# Antibody contacts on the acetolactate synthase small subunit

This site on the acetolactate synthase small subunit presents mixed chemistry. A helix and a neighbouring strand expose aliphatic side chains, an adjacent loop offers polar backbone groups, and charged residues lie at the rim. An antibody Fv has to cover the nonpolar surface without stranding polar groups away from water.

Target sequence: MTKHTLSVHLENKAGALVRVAALFSRRGFNIESLAVGPADEPGTSHMSIAVCVDERPLEQIVQQLSKLVNVISVQESSA

Starting Fv: VH: EVKLLESGPGLVAPSESLSITCTISGFSLTKYGVSWIRQPPGKGLEWLGVIWSLGDTNFNSLFKSRLSITRDNSKSQVFLEMDSLQTDDTAMYYCAKMFHHLGMDYWGQGTSVTVSS VL: EIVMTQSPKFMSTSIGDRVNITCKATQNIELGVTWYQQKPGQSPQALIFLASFRFTGVPARFTGSGSGTDFTLTINNVKSEDLADYFCLQVNELPLTFGSGTKLEIK

Co-folded model of the target and the binder:
Amino acid sequence: MTKHTLSVHLENKAGALVRVAALFSRRGFNIESLAVGPADEPGTSHMSIAVCVDERPLEQIVQQLSKLVNVISVQESSA
Amino acid sequence: EVKLLESGPGLVAPSESLSITCTISGFSLTKYGVSWIRQPPGKGLEWLGVIWSLGDTNFNSLFKSRLSITRDNSKSQVFLEMDSLQTDDTAMYYCAKMFHHLGMDYWGQGTSVTVSS
Amino acid sequence: EIVMTQSPKFMSTSIGDRVNITCKATQNIELGVTWYQQKPGQSPQALIFLASFRFTGVPARFTGSGSGTDFTLTINNVKSEDLADYFCLQVNELPLTFGSGTKLEIK
């Protein structure tokens, strides 16, 4: 089990944050912690998501998150 | 400290207009939206509308023709205006800070508005 | 608009009990529920967002669960200060819509 933190930059649109969280749930990941704050660019937010993974490649969920309509970028945070 | 405080007229005659001012501190209107919600006496909560951080608005369709929400970022104030009040518009009126698009995280104490002749 | 049906409407409980309050949405809202507590004479206070995450300062005895259309707020080890009305709010789409509320009384 390894803890990873993802930083998601997204547009402030109805349902955008819900869809990000739901993607993790649909893929069977447990969100250990979650924080949301405003981003520097107006009308956008950063969402920080901590997950623990054992075998599943994190790269797949990063790619899937990046394809969501209101997601601007996804990065793994150093920490 | 995030704080919101509503200031309104208290008593409004039927068919008149309502104006309520929400004064905020501890956050920026350019970063977070503000919603208006009301609660008739002994009843549940009704979402009226929102002004978002970019200044755009959305309204509950039940009230859309009667509502205006505006703001003055330099004064840290948001304004609710409602036209053509009737007795069933009697309620506690709240402003609340938006937690992005996930609802409201901080609420004002509310201001009581009674519509009566 | 999405209607949130909340049950029970009234509940009387004892200190130390476990309480479940439910909301059912008329359509799939995934995790798009926020829960509120409103103590007598006070404005609402936020408890839970995204169905299961506590807002800062909310005691761990408050937990949320569910997804899709069925959602539950659980209060473990009820305390006297938990006397309040409880509301769910759907946040998946506008207009934002509240459940009708649950009044919790402490015996």
């Amino acid at each position: 089990m390894t803890k990873h933190t993802l930083s998601v930059h997204l547009e402030n649109k109805a349902g955008a944050l819900v869809r990000v969280a739901a993607l993790f749930s649909r893929r069977g990941f447990n969100i250990e912690s979650l924080a949301v704050g405003p981003a520097d660019e107006p009308g956008t937010s950063h969402m920080s998501i901590a997950v623990c993974v054992d075998e599943r490649p994190l790269e797949q969920i990063v790619q899937q998150l990046s394809k969501l309509v209101n997601v601007i970028s996804v990065q793994e945070s150093s920490a | 400290e995030v704080k919101l405080l509503e200031s309104g007229p208290g008593l409004v005659a039927p068919s008149e207009s309502l104006s309520i001012t929400c004064t905020i501190s501890g956050f920026s209107l350019t970063k977070y939206g503000v919603s208006w919600i009301r609660q008739p006496p002994g009843k549940g909560l009704e979402w009226l509308g929102v002004i978002w951080s970019l200044g755009d608005t959305n309204f509950n369709s039940l009230f859309k023709s009667r509502l205006s929400i505006t703001r003055d970022n330099s004064k840290s104030q948001v304004f609710l205006e409602m036209d053509s009040l009737q007795t069933d518009d009697t309620a506690m009126y709240y402003c609340a800070k938006m937690f992005h698009h996930l609802g409201m995280d901080y609420w004002g104490q509310g201001t009581s508005v009674t519509v009566s002749s | 608009e999405i209607v949130m049906t909340q049950s029970p409407k009234f509940m009387s409980t004892s200190i130390g009990d476990r309480v479940n309050i439910t909301c059912k949405a008329t359509q799939n809202i995934e995790l798009g529920v926020t829960w509120y507590q409103q103590k007598p004479g006070q404005s609402p206070q936020a408890l839970i967002f995204l169905a299961s995450f506590r807002f800062t300062g909310v005691p761990a005895r408050f937990t949320g669960s569910g997804s899709g259309t069925d959602f539950t707020l659980t209060i473990n080890n009820v305390k006297s200060e938990d006397l309040a009305d409880y509301f769910c709010l759907q946040v998946n789409e506008l207009p934002l819509t509240f459940g009708s509320g649950t009044k919790l009384e402490i015996k």

All structures and outcomes here are computed predictions, not measurements, and real binding may differ. Numbering is sequential along each chain and follows no antibody scheme. Each mutant is built on the template, meaning the best design so far.

## The light chain over the helix and strand

The first mutant combines heavy-chain H101T with light-chain L31W and L50I, and is predicted to weaken binding greatly. In the template, heavy-chain H101 in CDR-H3 lies against target N12, K13 and A14, hydrogen bonding to the backbone of N12 and A14. Light-chain L31 in CDR-L1 meets target A21, while L50 in CDR-L2 spans target V18, A21 and L34. The mutant has no reliable pose, so threonine's shorter reach and tryptophan's bulk are only possible causes.

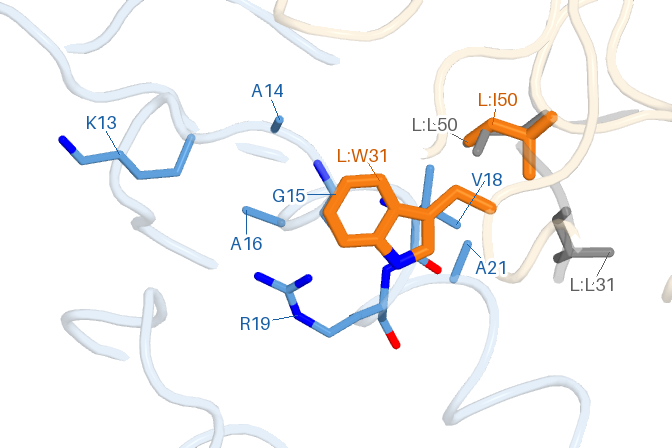
Light-chain L31W and L50I are overlaid on the template pose near target V18 and A21, with old side chains gray, new ones orange and target residues blue. The close-ups each come from a single predicted structure, whose polar contacts are dashed; the text counts only contacts that most of the models share.

With light-chain F49Y and F53D, predicted affinity decreases sharply. Framework F49 and CDR-L2 F53 both rest on target L34, and F53 also covers target I31. The mutant cannot be placed with confidence. Aspartate would be costly to bury against these aliphatic residues, though the added tyrosine hydroxyl may also matter.

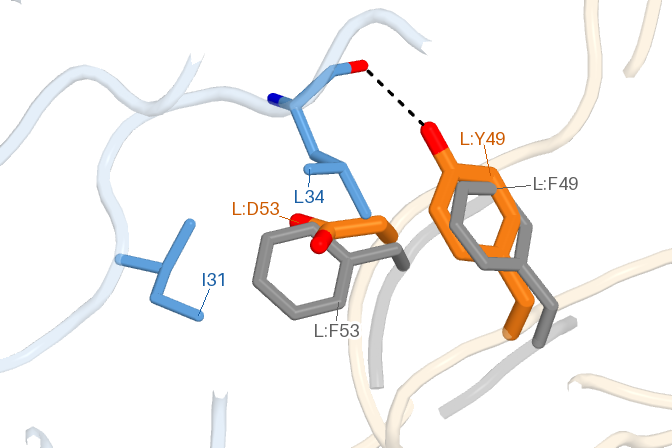
Light-chain F49Y and F53D are shown with target I31 and L34.

Light-chain L50R with N92G scores far below the template. Arginine brings charge to the leucine's nonpolar patch, and glycine removes a CDR-L3 side chain that grazes target A14, G15 and V18. No dependable complex emerges, but charge burial is a plausible problem.

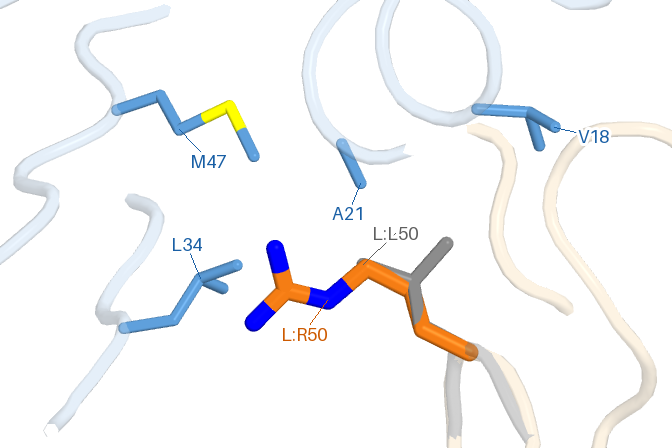
Light-chain L50R is overlaid on the template pose beside target V18, A21, L34 and M47.

Heavy-chain Y32W and light-chain L31W together are expected to hurt badly. The original residues contact target P38 and A21 respectively, the tyrosine from CDR-H1. Two indoles may need more room than these contacts allow, although the mutant's placement is too uncertain to show this.

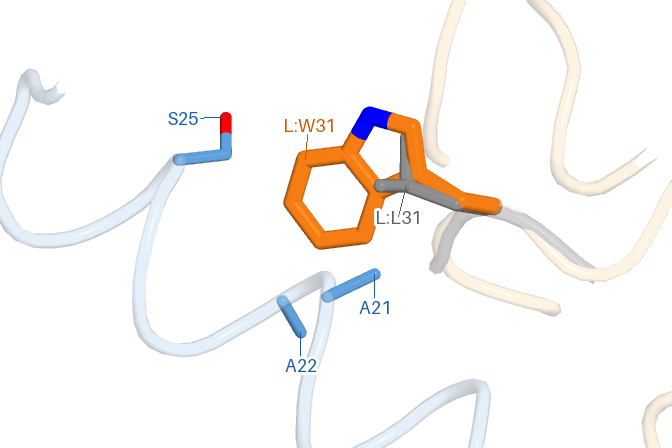
Light-chain L31W appears with target A21, A22 and S25.

The modelled interaction gets much weaker with light-chain L31H, L50F and F53Y. In the template, this trio forms a nonpolar face over target V18, A21, I31 and L34. The mutant has no well-defined binding mode, perhaps because that face becomes both bulkier and more polar.

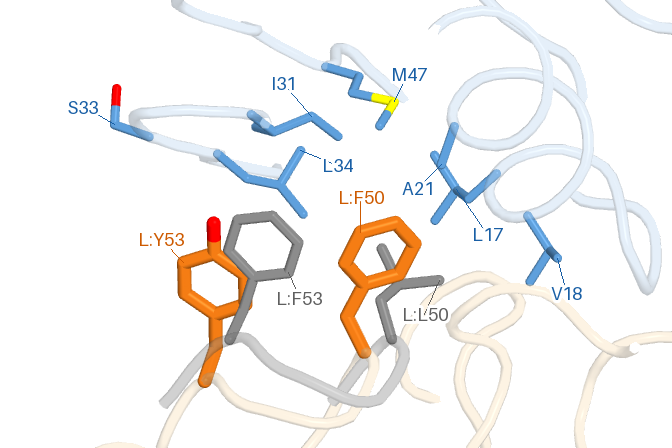
Light-chain L50F and F53Y are drawn with target V18, A21, I31 and L34.

## CDR-H3 and CDR-L1

Heavy-chain H100M with light-chain G32F is predicted to weaken binding substantially. Heavy-chain H100 lies against target L17, V36, G37 and P38 and hydrogen bonds to S45, while light-chain G32 just brushes target V18. The new contacts cannot be assigned reliably. Methionine gives up a ring and its polar nitrogens, and phenylalanine may not fit where glycine sits.

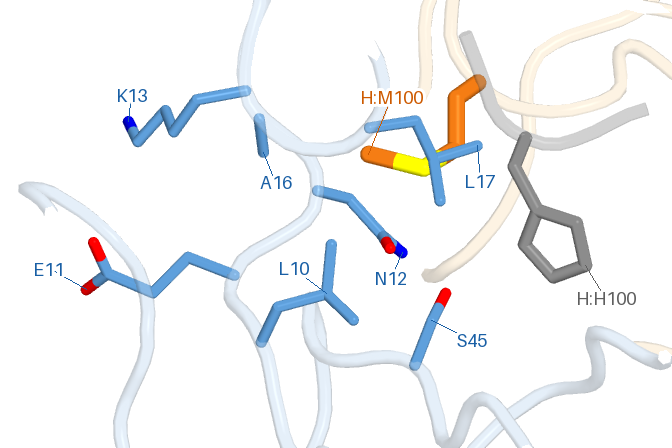
Heavy-chain H100M is shown with target N12, L17 and S45.

Predicted affinity falls steeply for light-chain L31K plus F53M. A charged side chain replaces the leucine on target A21, and a flexible one replaces the ring on target I31 and L34. Either could loosen the packing, but there is no trustworthy pose to tell them apart.

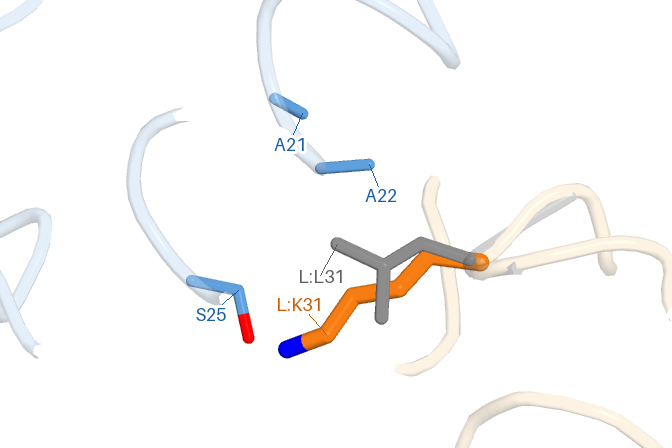
Light-chain L31K is overlaid on the template pose near target A21, A22 and S25.

A mutant carrying heavy-chain L54F and light-chain I29F and E30Q scores far below the template. Heavy-chain L54 in CDR-H2 normally covers target P42 and G43. Light-chain I29 skims target V18, and E30 meets target A22 while forming a salt bridge with R26. Glutamine cannot keep that charge pair, and both phenylalanines add volume, but the uncertain geometry leaves the cause open.

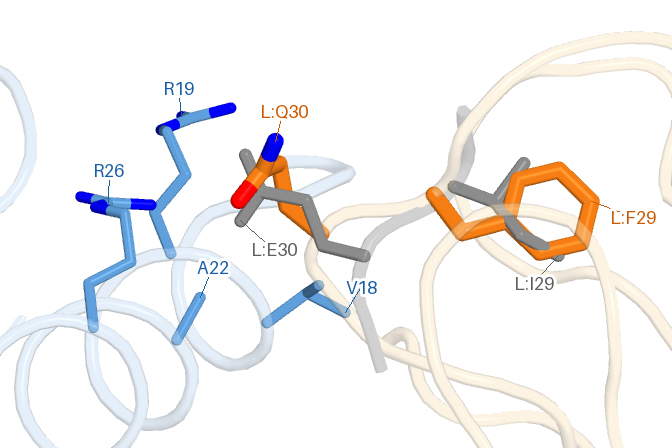
Light-chain I29F and E30Q are overlaid on the template pose with target V18, R19, A22 and R26.

Heavy-chain F99H with light-chain E30D is predicted to strengthen binding. The shorter aspartate keeps both the contact with target A22 and the salt bridge to R26. Heavy-chain position 99 only grazes target V36, before and after. Elsewhere, light-chain N92 gains a backbone-to-backbone hydrogen bond with target G15, suggesting a small adjustment in how the Fv sits. Neither mutation can be credited alone, and both enter the template.

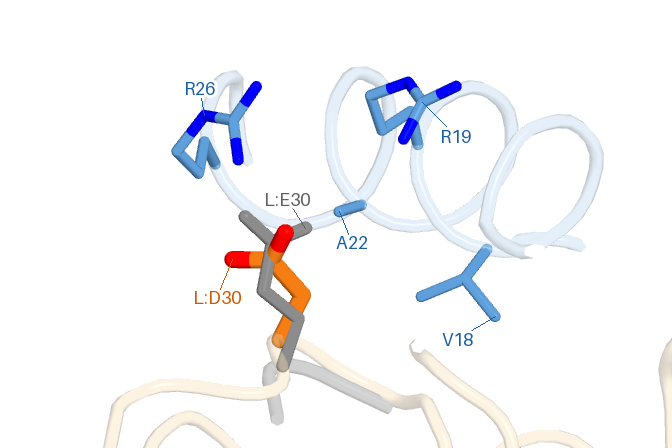
Light-chain E30D appears with target V18, R19, A22 and R26.

## CDR-L2 and the surrounding contacts

Light-chain G32W and F49D are expected to hurt severely. The pair places a large ring at the glycine near target V18 and a carboxylate at the phenylalanine on target L34. Crowding and lost nonpolar contact are reasonable suspects, though no settled pose is available.

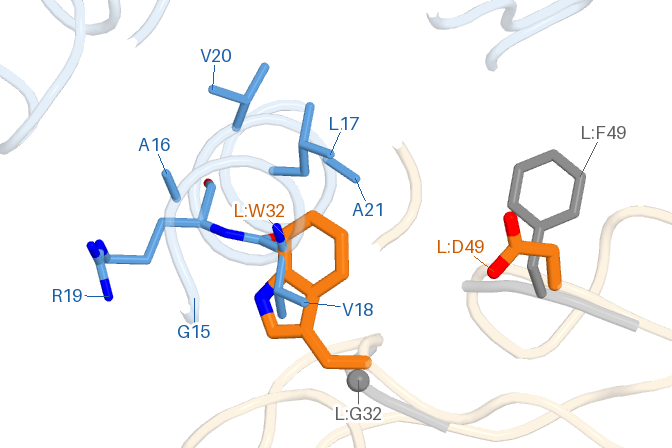
Light-chain G32W and F49D are overlaid on the template pose, with target residues G15 through A21.

With heavy-chain Y32W and light-chain L50W, the modelled interaction gets far weaker. The template's tyrosine rests on target P38 and its leucine on V18, A21 and L34, whereas the mutant's contacts are unresolved. Isoleucine, arginine, phenylalanine and tryptophan at light-chain 50 all accompany large losses. This may reflect a need for leucine's shape, but each comes with other mutations.

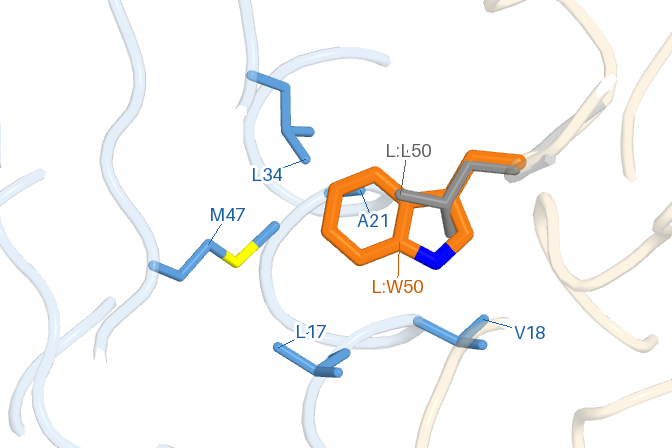
Light-chain L50W is overlaid on the template pose among target L17, V18, A21, L34 and M47.

Predicted affinity increases with light-chain A51T, S52K and L96Y. None of the original residues has a persistent target contact. Afterwards, K52 in CDR-L2 brushes target N30, Y96 in CDR-L3 brushes target A14, and T51 still has no steady partner. Light-chain L94 also settles against target A14.

Meanwhile, heavy-chain H100 loses its contact with target L17, and light-chain D30 loses its salt bridge to target R26. Better coverage around target A14 may outweigh these losses, and the salt bridge appears dispensable here. All three mutations are carried forward.

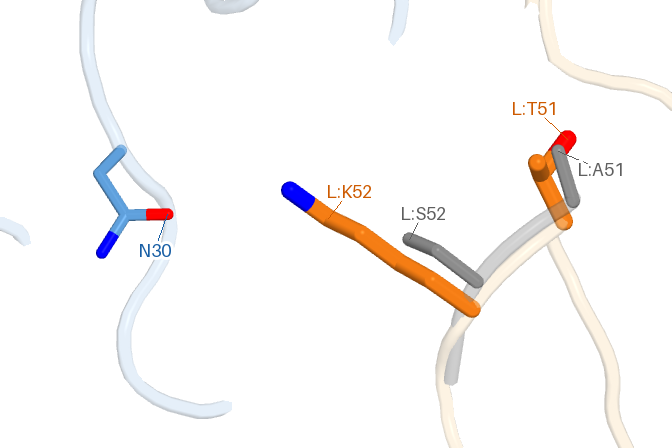
Light-chain A51T and S52K are shown with target N30.

Heavy-chain K31R paired with light-chain G32Y scores far below this template. The CDR-H1 lysine lies against target P38, and arginine preserves its charge. The mutant cannot be positioned reliably, but all three aromatic replacements of light-chain G32 share this outcome, which suggests limited room near target V18.

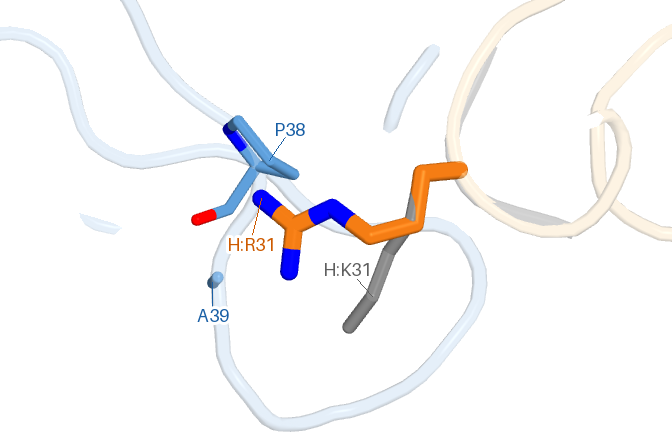
Heavy-chain K31R is overlaid on the template pose beside target P38 and A39.

## The heavy chain between target loop and strand

Heavy-chain H100F and H101I, together with light-chain N92L, are predicted to weaken binding greatly. Heavy-chain position 100 leaves target V36, G37, P38 and S45 for N12 and K13, previously partners of H101. Heavy-chain I101 meets target L17 and lacks the histidine's hydrogen bonds to the loop backbone.

Light-chain L92 contacts target V18 and makes the backbone bond to G15, which N92 only grazes in this comparison, but light-chain L94 loses target A14. One reading is that CDR-H3 slips once its polar anchor is removed.

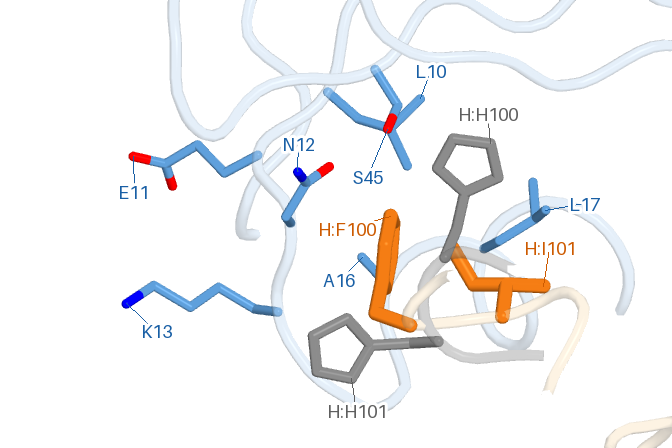
Heavy-chain H100F and H101I are drawn with target N12, K13, L17 and S45.

The modelled interaction gets stronger with heavy-chain N58D and H100F. With H101 retained, F100 stays on target V36, G37 and P38 and trades the hydrogen bond to S45 for packing against it. A nonpolar ring plausibly suits this valine, glycine and proline surface. D58 in CDR-H2, like the asparagine before it, makes no lasting target contact, although an indirect contribution remains possible. Both mutations join the template, and H100F by itself is unlikely to explain the preceding mutant's loss.

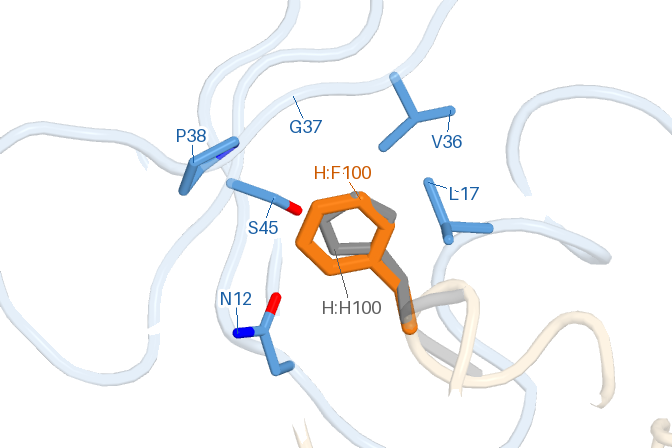
Heavy-chain H100F appears with target V36, G37, P38 and S45.

Heavy-chain K31Y with light-chain Y96V is expected to hurt considerably. The new tyrosine still contacts target P38, but the valine loses the light touch on target A14. Heavy-chain F100 leaves target V36 and G37 for N12, K13 and A14, and heavy-chain L54 loses target G43. Here the ring shifts even with H101 present, so its seating seems to depend on surrounding residues as well.

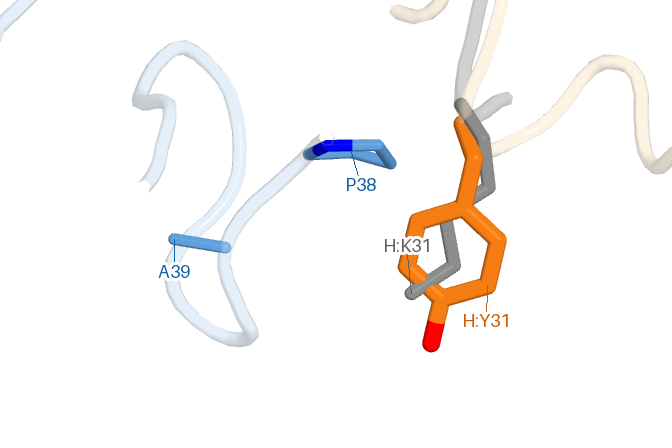
Heavy-chain K31Y is shown beside target P38 and A39.

For heavy-chain H101Q with light-chain F53W and L94Y, predicted affinity decreases markedly. Glutamine keeps the packing on target N12, K13 and A14 and adds L17, but it hydrogen bonds to the backbone of E11 in place of N12 and A14. Light-chain W53 retains target I31 while exchanging L34 for S33, and light-chain Y94 stays on target A14. The redirected hydrogen bonding or the lost leucine contact could account for the decline.

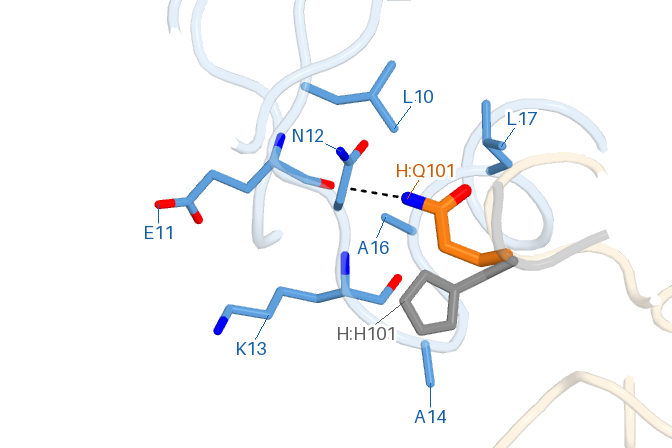
Heavy-chain H101Q is drawn with target E11, N12, K13, A14 and L17.

Heavy-chain K31A plus F100D scores far below the template. Alanine scarcely reaches target P38. Aspartate keeps target V36 and restores a hydrogen bond to S45, but gives up G37 and P38. Both mutations thus uncover the proline, and the regained polar contact apparently does not compensate.

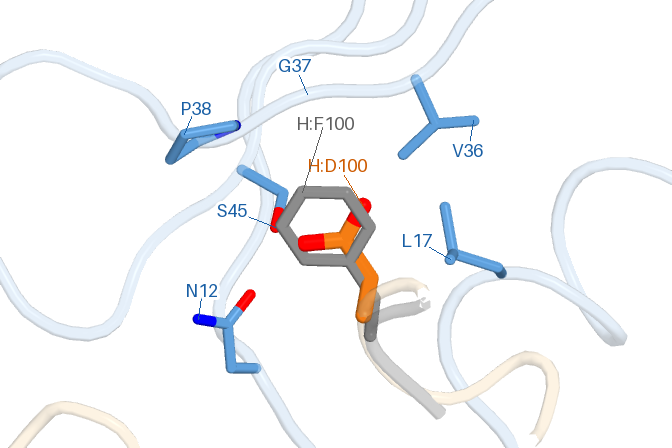
Heavy-chain F100D appears with target V36, G37, P38 and S45.

## The assembled interface

The best design carries heavy-chain N58D, F99H and H100F with light-chain E30D, A51T, S52K and L96Y. It scores far above the starting Fv, and its interface is predicted with confidence.

Final Fv: VH: EVKLLESGPGLVAPSESLSITCTISGFSLTKYGVSWIRQPPGKGLEWLGVIWSLGDTDFNSLFKSRLSITRDNSKSQVFLEMDSLQTDDTAMYYCAKMHFHLGMDYWGQGTSVTVSS VL: EIVMTQSPKFMSTSIGDRVNITCKATQNIDLGVTWYQQKPGQSPQALIFLTKFRFTGVPARFTGSGSGTDFTLTINNVKSEDLADYFCLQVNELPYTFGSGTKLEIK

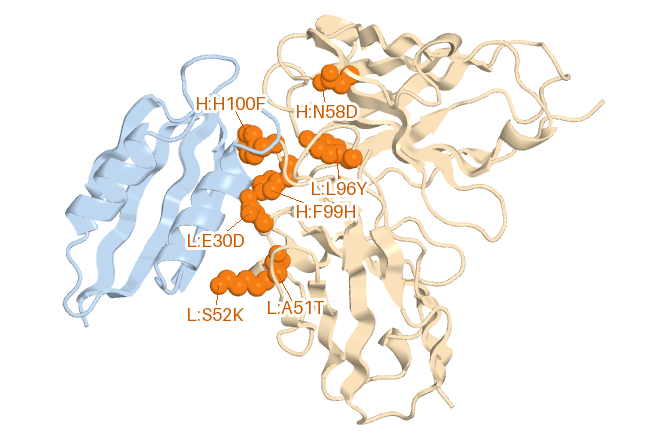
The whole final complex is shown with the target pale blue, the binder pale orange and side chains that differ from the start as orange spheres.

On the heavy chain, the predictions favor a ring at position 100, preferably phenylalanine, seated on target V36, G37, P38 and S45. Beside it they favor H101, which hydrogen bonds to the backbone of target N12 and A14. Heavy-chain K31 and Y32 supply a long side chain and a ring against target P38, while L54 and L102 provide aliphatic cover for the target's P42–G43 loop and L17 respectively.

On the light chain, they favor leucines at 31 and 50 against the target helix, phenylalanines at 49 and 53 around target L34, and glycine at 32. Light-chain D30 meets target A22 with no apparent need for a salt bridge. The light-chain N92 backbone bonds to target G15, and L94 and Y96 sit at target A14.

The predictions disfavor added charge or bulk on the nonpolar light-chain face, aromatic residues at light-chain 32, replacement of heavy-chain H101, and changes that draw heavy-chain F100 off the strand. Because every mutant combines mutations, these preferences are better supported for each patch than for any single residue.